Antibody replacements against an ArsR family regulator

The target is an ArsR family transcriptional regulator from the Rhizobium/Agrobacterium group.

Target sequence: MSHENRLLILCILSEGEKTVGELEVLLQLQQAIVSQQLARLRMDNLVESRRSGRQIYYSITNPAVKELVSVLYQMYCSPAGEETTFDLRD

Starting Fv, with heavy (HC) and light (LC) chains each numbered sequentially: VH: EVQLLESGGGLVQPGGSLRLSCAASGFTFSKYFMSWVRQAPGKGLEWVSAIMRNIKMAYYADSVKGRFTISRDNSKNTLYLQMNSLRDEDTAVYYCAKGPNSHSVFILSDWGQGTLVTVSS VL: DIQMTQSPSSLSASVGDRVTITCQASQDIRDRLNWYQQRPGKAPKLLIFEADSLETGVPSRFSGSGSGTDFTFTISSLQPEDIATYYCQQFSSLPLTFGQGTKLEIK

Folding the sequences together gives this model.
Amino acid sequence: MSHENRLLILCILSEGEKTVGELEVLLQLQQAIVSQQLARLRMDNLVESRRSGRQIYYSITNPAVKELVSVLYQMYCSPAGEETTFDLRD
Amino acid sequence: EVQLLESGGGLVQPGGSLRLSCAASGFTFSKYFMSWVRQAPGKGLEWVSAIMRNIKMAYYADSVKGRFTISRDNSKNTLYLQMNSLRDEDTAVYYCAKGPNSHSVFILSDWGQGTLVTVSS
Amino acid sequence: DIQMTQSPSSLSASVGDRVTITCQASQDIRDRLNWYQQRPGKAPKLLIFEADSLETGVPSRFSGSGSGTDFTFTISSLQPEDIATYYCQQFSSLPLTFGQGTKLEIK
Repeated sequence: MSHENRLLILCILSEGEKTVGELEVLLQLQQAIVSQQLARLRMDNLVESRRSGRQIYYSITNPAVKELVSVLYQMYCSPAGEETTFDLRD
Repeated sequence: EVQLLESGGGLVQPGGSLRLSCAASGFTFSKYFMSWVRQAPGKGLEWVSAIMRNIKMAYYADSVKGRFTISRDNSKNTLYLQMNSLRDEDTAVYYCAKGPNSHSVFILSDWGQGTLVTVSS
Repeated sequence: DIQMTQSPSSLSASVGDRVTITCQASQDIRDRLNWYQQRPGKAPKLLIFEADSLETGVPSRFSGSGSGTDFTFTISSLQPEDIATYYCQQFSSLPLTFGQGTKLEIK
């Protein structure tokens, strides 16, 4: 559960910085859960935060982490050749 | 100047399929989140689907989940909506909409003029 | 789903009038609200984003305010070209939802 959410956060942040609010919407998760996962990612030095006005933005700043997430994206975030939300039901 | 041009609408029987296209120009397509929004005749706006910039993560309204597939081809500056198992309630004008290149992904800054899909026997 | 309720559903006003439209969310959405204009036969156009921020190129007679559940859209001096249906839209959670619209006519 938690590994899955942390990986999805990294996938989303590979496209650019996001606020907690944007991550809540993109992941369909509550603020407390997103904040908890971001705290764990910050403790592991995988993401950083910056304040701009009333917003706190999270990002991946380490180029090696960006490259690793980019490589893993096709395997875990968006399986090769298919949409992650695609449903084969009629 | 930003331009979004939808095409592929038409008349289809219930259970049929259509593929909508949205040709984009005047901006760097690959940097923007894209959405489809529809409007049934005489009704309000209903969000249908959205897709992230350079990854294949996609989001759908419950009413279309499993029947519609959003996709994009960044090399052709084109957004797509594959609509299968169409129903009468899918009759609407379908708009292509572009989000900003920033954190506010569900703010729809530019819209096409729409393409009409009519599902009727 | 978050329901968005606009008031009024329609109104008529004279050129130069101050026009006010309200939008109420069924739960707290902070400032995650946009306003769109749809002129007859045209696509929607973004006017206000994040409750109170004016989109580039939008005339200053348009403004927005509010937070939480109650939001207001204002036209300070109505112009003939402002004949349209106006929609609020929340982006606090999926699915994205719009208000039912407010049809504005000139007397």

Every structure and outcome here is a computer prediction, not a laboratory measurement.

Q: What happens with HC I55F, S104D and V105I together?

A: The design is predicted to bind worse, so the parent sequence stays. Originally, HC I55 in CDR-H2 lies against target E15 and Y73, while in CDR-H3 the HC S104 backbone hydrogen-bonds to target E22 and HC V105 meets target L26. The variant has no reliable placement. Aspartate near E22 could be repelled, but this step cannot separate the replacements.

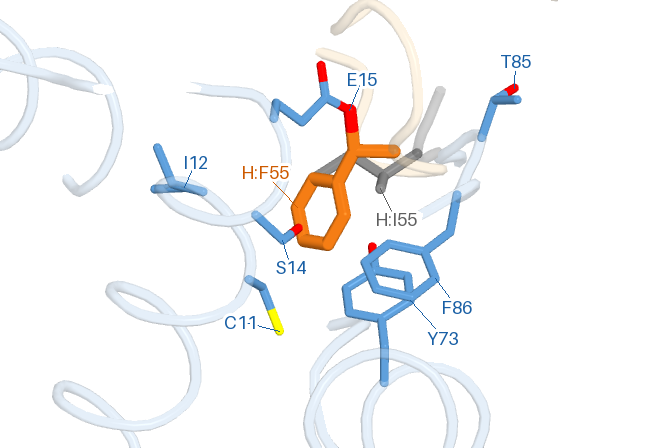
HC I55F near target I12, E15 and Y73, with the old side chain gray, the new one orange and target residues blue. These views use one predicted model apiece and draw its polar contacts as dashes; the text goes by what most predictions agree on, which may be fewer bonds.

Q: How do HC R53G, HC M57R and LC F91V fare?

A: Computed binding goes up, and this becomes the parent sequence. HC G53 gives up arginine's salt bridge to target E15 but bonds to it through the backbone, and a positive charge near target K18 disappears, possibly relieving repulsion. HC R57 reaches target L8 and P79, leaving methionine's former partner, I12, to HC I55. LC 91 grazes target V25 either way. No single replacement can be credited.

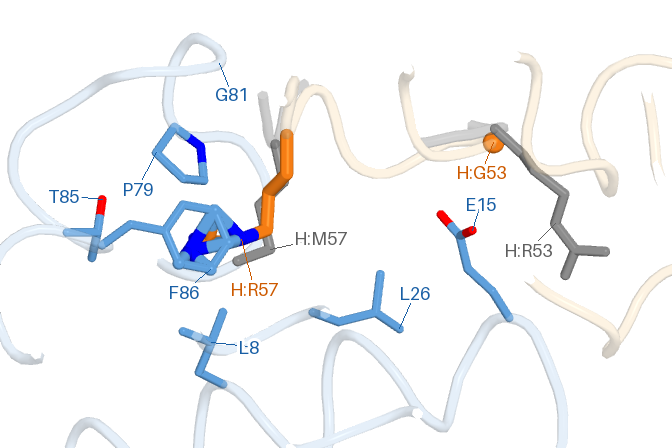
HC M57R and R53G with target L8, E15 and P79.

Q: What does HC I55F do alone?

A: Predicted binding is about the same, and isoleucine stays. Both residues contact target C11, I12 and Y73 and make backbone hydrogen bonds to E15 and Y73. The ring trades contact with target E15 for L8 and C77, suggesting that this largely nonpolar helical surface accepts either greasy side chain.

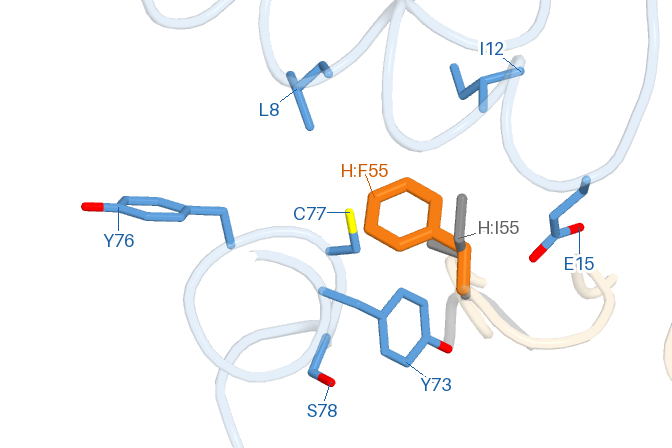
HC I55F with target L8, I12, E15, Y73 and C77.

Q: What about HC K56W, Y59L and S102Y?

A: This variant is predicted to bind worse and is dropped. In the parent sequence, HC Y59 rests on target L26 and hydrogen-bonds to its backbone, a bond leucine's side chain cannot make. HC K56 only brushes target P79, and HC S102 skims E15 and K18. Large rings might crowd those spots, but the model finds no dependable arrangement to inspect.

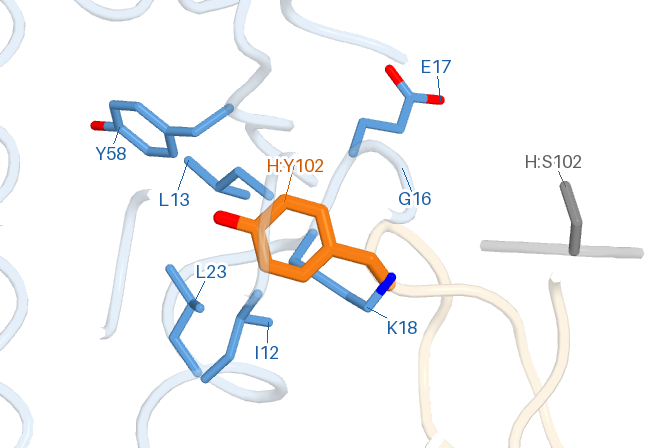
HC S102Y, with the variant laid onto the earlier design's pose, near target G16, E17 and K18.

Q: Where do HC G53I, R57H and S104D lead?

A: Computed binding goes down, and none is kept. Beforehand, HC G53 bonds to target E15, HC R57 contacts L8 and P79, and HC S104 sits at the edge of E22. Afterwards the binder's position is uncertain. Aspartate near E22 is again a suspect, though a branched residue replacing glycine could also strain CDR-H2.

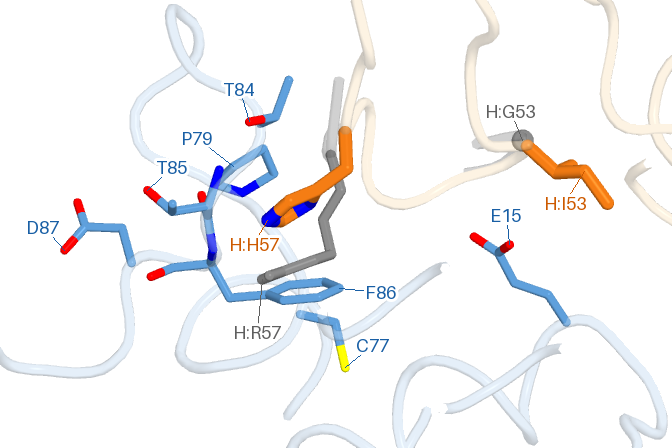
HC R57H and G53I with target E15, C77 and P79.

Q: What is the effect of HC N54K?

A: It is predicted to bind better and enters the parent sequence. Asparagine makes a backbone hydrogen bond to target E15. Lysine keeps that, adds one to Y73, lies against E15 and bonds to the D87 backbone. This replacement is isolated, and a long, positive side chain plausibly suits these acidic neighbors.

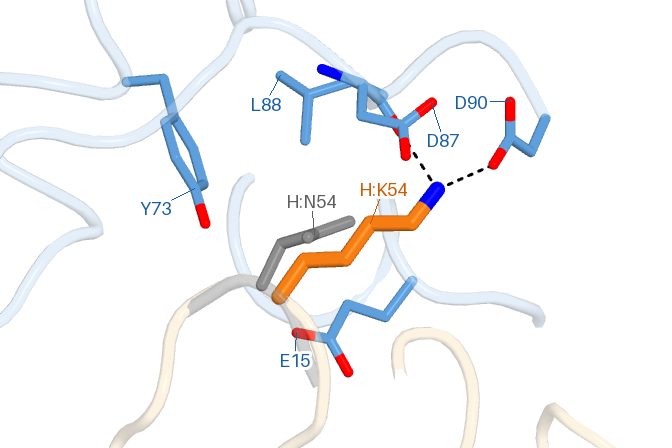
HC N54K with target E15, Y73 and D87.

Q: How does the design respond to HC K56G, HC R57M and LC S93A?

A: It is predicted to bind worse, leaving the parent sequence in place. Glycine removes the salt bridge from HC K56 to target E82. Methionine returns to target I12 but loses the hydrogen bond that HC R57 now makes to the L26 backbone. LC 93 remains marginal at target V25. Either lost polar contact could matter.

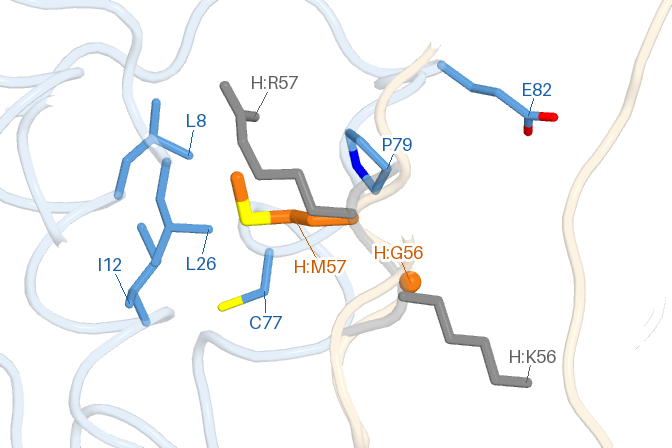
HC K56G and R57M with target I12, L26 and E82.

Q: What follows from HC F106I, LC R30T and LC D31E?

A: Computed binding falls, so these are set aside. HC I106 keeps target V25 but exchanges L26 for E22. In CDR-L1, threonine loses the LC R30 salt bridge to target E24 and hydrogen bond to Q31. LC E31 retains aspartate's charge, yet its bonds to target R54 and Q55 fade to faint contact. Side-chain length may matter here as well as charge.

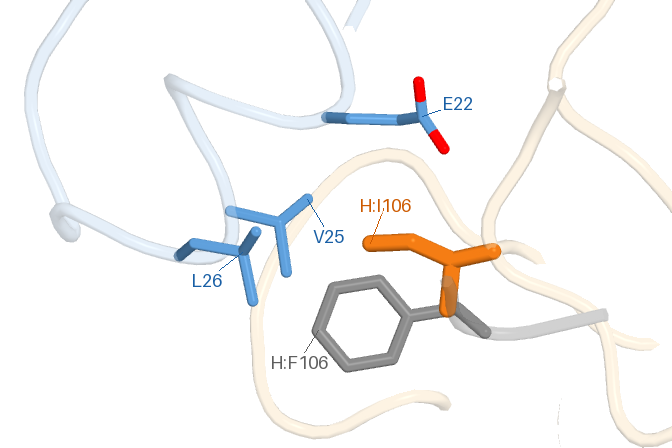
HC F106I with target E22, V25 and L26.

Q: And HC K54N, I55N and Y59I?

A: The variant is predicted to bind far worse and is discarded. The binder sits differently, and neither asparagine holds on to the target, so their predecessors' backbone bonds to E15 and Y73 vanish. HC I59 meets target Q28 instead of L26. Reversing HC N54K probably contributes, as may putting a polar residue where HC I55 covers target I12.

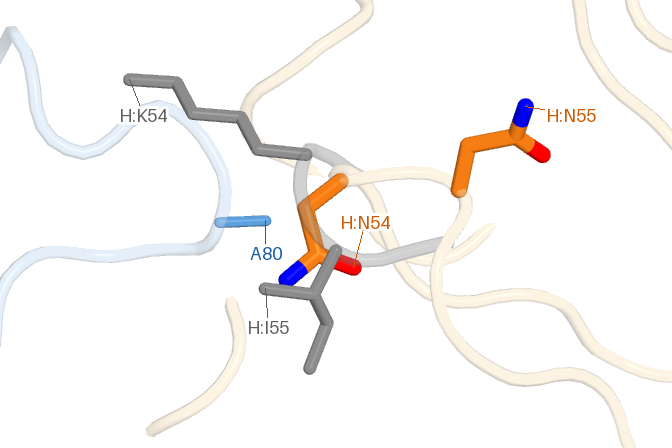
HC I55N and K54N, with the old binder laid onto the new pose, and target A80.

Q: What comes of HC K56G, HC H103S and LC L96I?

A: Computed binding goes up, and all three join the parent sequence. HC G56 again forfeits the salt bridge to target E82, so that bridge appears dispensable. HC S103 keeps the backbone hydrogen bond to target K18 while shedding histidine's contacts with loop residues G16 and E17. LC I96 comes just within reach of target V25. These contacts do not explain the gain.

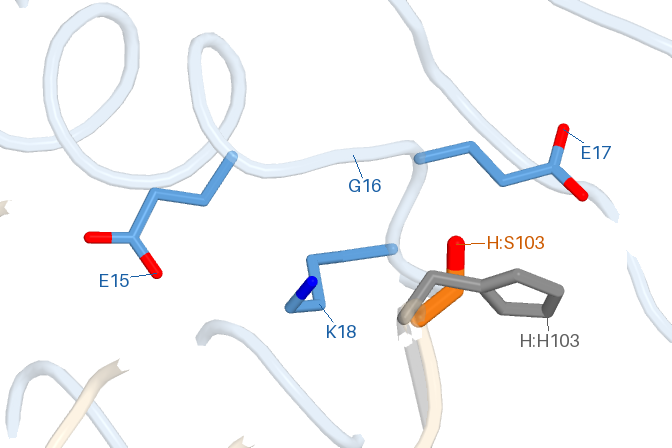
HC H103S with target G16, E17 and K18.

Q: What does HC M52L change?

A: Computed binding holds roughly level, and methionine is retained. Methionine in this CDR-H2 position touches target I12 and E15, whereas the shorter, branched leucine keeps E15 alone. Perhaps the loss matters little because HC I55 also covers I12.

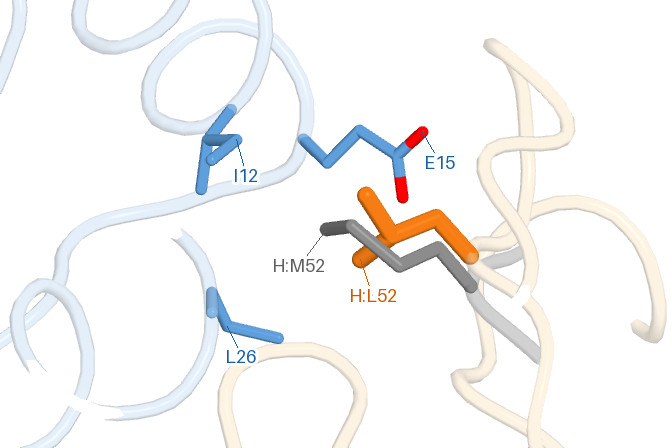
HC M52L with target I12, E15 and L26.

Q: How do HC F33L, HC G56R and LC D31G perform?

A: Together they are predicted to bind worse and are not adopted. In CDR-H1, leucine scarcely reaches target L26, which the HC F33 ring contacts. HC R56 skirts target Y73 and C77 through A80 without a firm hold. LC G31 loses the salt bridge to target R54 and hydrogen bond to Q55, and the LC E50 bond to R54 goes too. Both the nonpolar and polar losses may contribute.

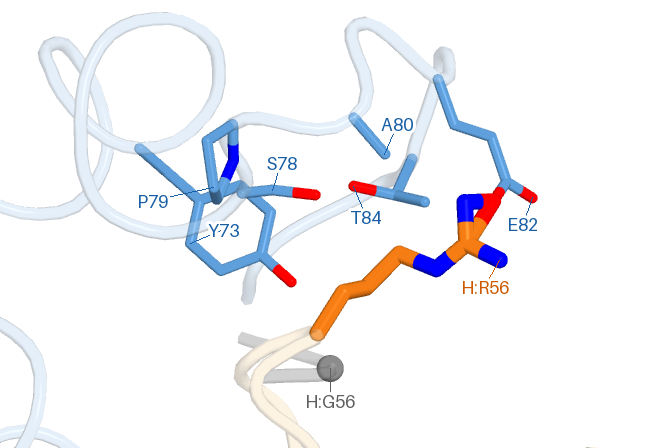
HC G56R with target Y73, S78, P79 and A80.

Q: What if HC M52L comes with HC G99A and LC S93A?

A: Predicted binding hardly moves, and the parent sequence stands. This time HC L52 meets target L26 instead of I12 and E15. HC 99 makes no lasting target contact before or after, and LC 93 still only grazes target V25, so both alanines seem tolerated.

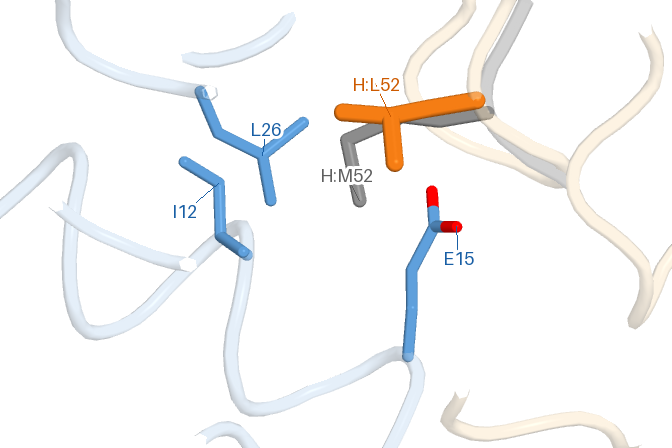
HC M52L with target I12, E15 and L26.

Q: What results from HC R57H, LC D31R and LC E50L?

A: Computed binding goes down sharply, and none is carried forward. In the parent sequence, HC R57 contacts target L8, LC D31 pairs with target R54, and the LC E50 backbone bonds to that same arginine. The variant cannot be placed with any certainty. Reversing one negative charge and removing another beside R54 may turn attraction into repulsion, though histidine could share the blame.

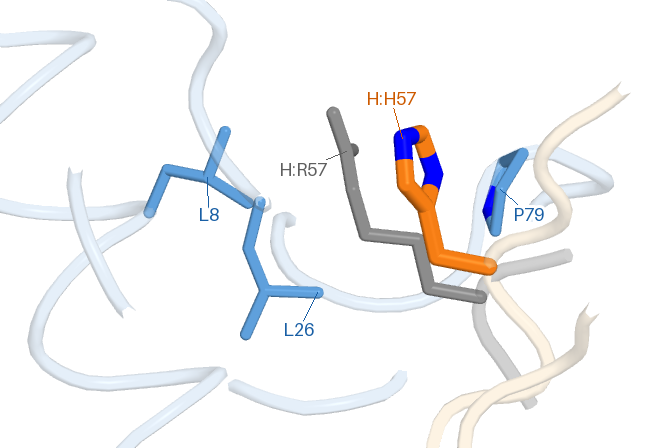
HC R57H with target L8, L26 and P79.

Q: What happens with HC K54R?

A: It is predicted to bind about as well, and lysine stays. Both make backbone hydrogen bonds to target E15 and Y73. Elsewhere, HC S103 gains contact with target G16 and E17 while HC I55 eases off Y73. Either long, positive residue seems to serve.

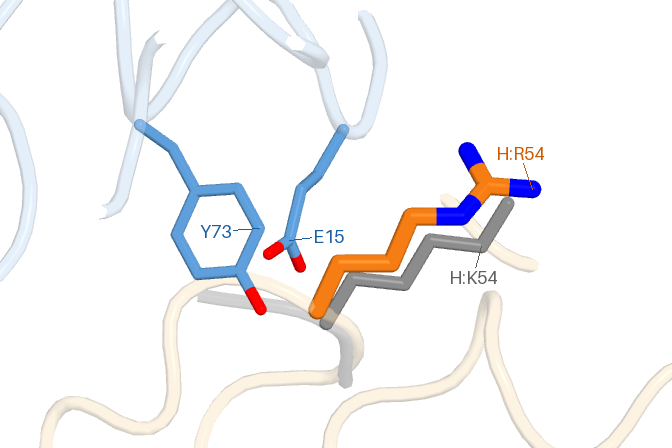
HC K54R with target E15 and Y73.

Q: How does HC F33A fare?

A: Computed binding goes down, so phenylalanine remains. Alanine cannot reach target L26, and HC V105 also loses target K18 and E22. This lone replacement suggests that the ring both covers L26 and helps position CDR-H3, consistent with the earlier decline involving HC F33L.

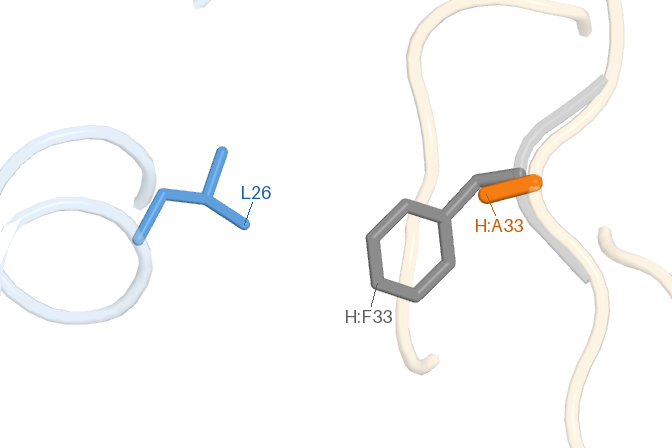
HC F33A with target L26.

Q: What does LC S53T do?

A: Computed binding is essentially unchanged, and serine stays. Neither residue at this CDR-L2 position keeps contact with the target, so the added methyl group probably has nothing to engage.

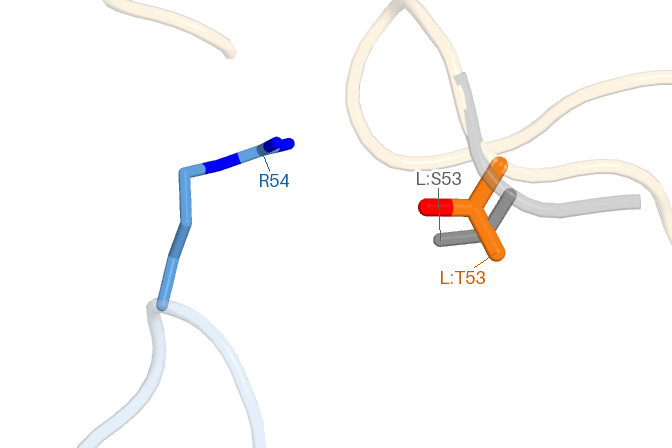
LC S53T with target R54.

Q: Which design comes out best overall?

A: The parent sequence carrying HC R53G, N54K, K56G, M57R and H103S with LC F91V and L96I. It is predicted to bind far better than the start, with moderate confidence in the modelled interface.

Its sequence: VH: EVQLLESGGGLVQPGGSLRLSCAASGFTFSKYFMSWVRQAPGKGLEWVSAIMGKIGRAYYADSVKGRFTISRDNSKNTLYLQMNSLRDEDTAVYYCAKGPNSSSVFILSDWGQGTLVTVSS VL: DIQMTQSPSSLSASVGDRVTITCQASQDIRDRLNWYQQRPGKAPKLLIFEADSLETGVPSRFSGSGSGTDFTFTISSLQPEDIATYYCQQVSSLPITFGQGTKLEIK

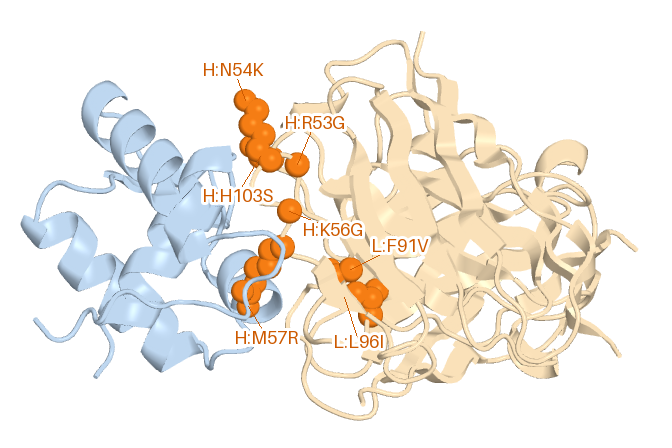
The whole final complex, with the target pale blue, the binder pale orange and side chains that differ from the start as orange spheres.

Q: What does this target want from a binder?

A: The predictions favor CDR-H2 backbone hydrogen bonds to target E15 and Y73, with lysine or arginine at HC 54, isoleucine or phenylalanine at HC 55, and methionine or leucine at HC 52. Around target V25 and L26 they favor a nonpolar cluster of HC F33, Y59, V105 and F106 and LC L94, although only HC F33 is tested alone. The light chain supplies complementary charges, with LC R30 and R32 facing target E24, and LC D31 and D52 facing target R54.

The predictions argue against shrinking HC F33. More tentatively, since these replacements come only in groups, they disfavor aspartate at HC 104, asparagine at HC 55, histidine at HC 57, losing HC Y59 and disturbing the CDR-L1 salt bridges.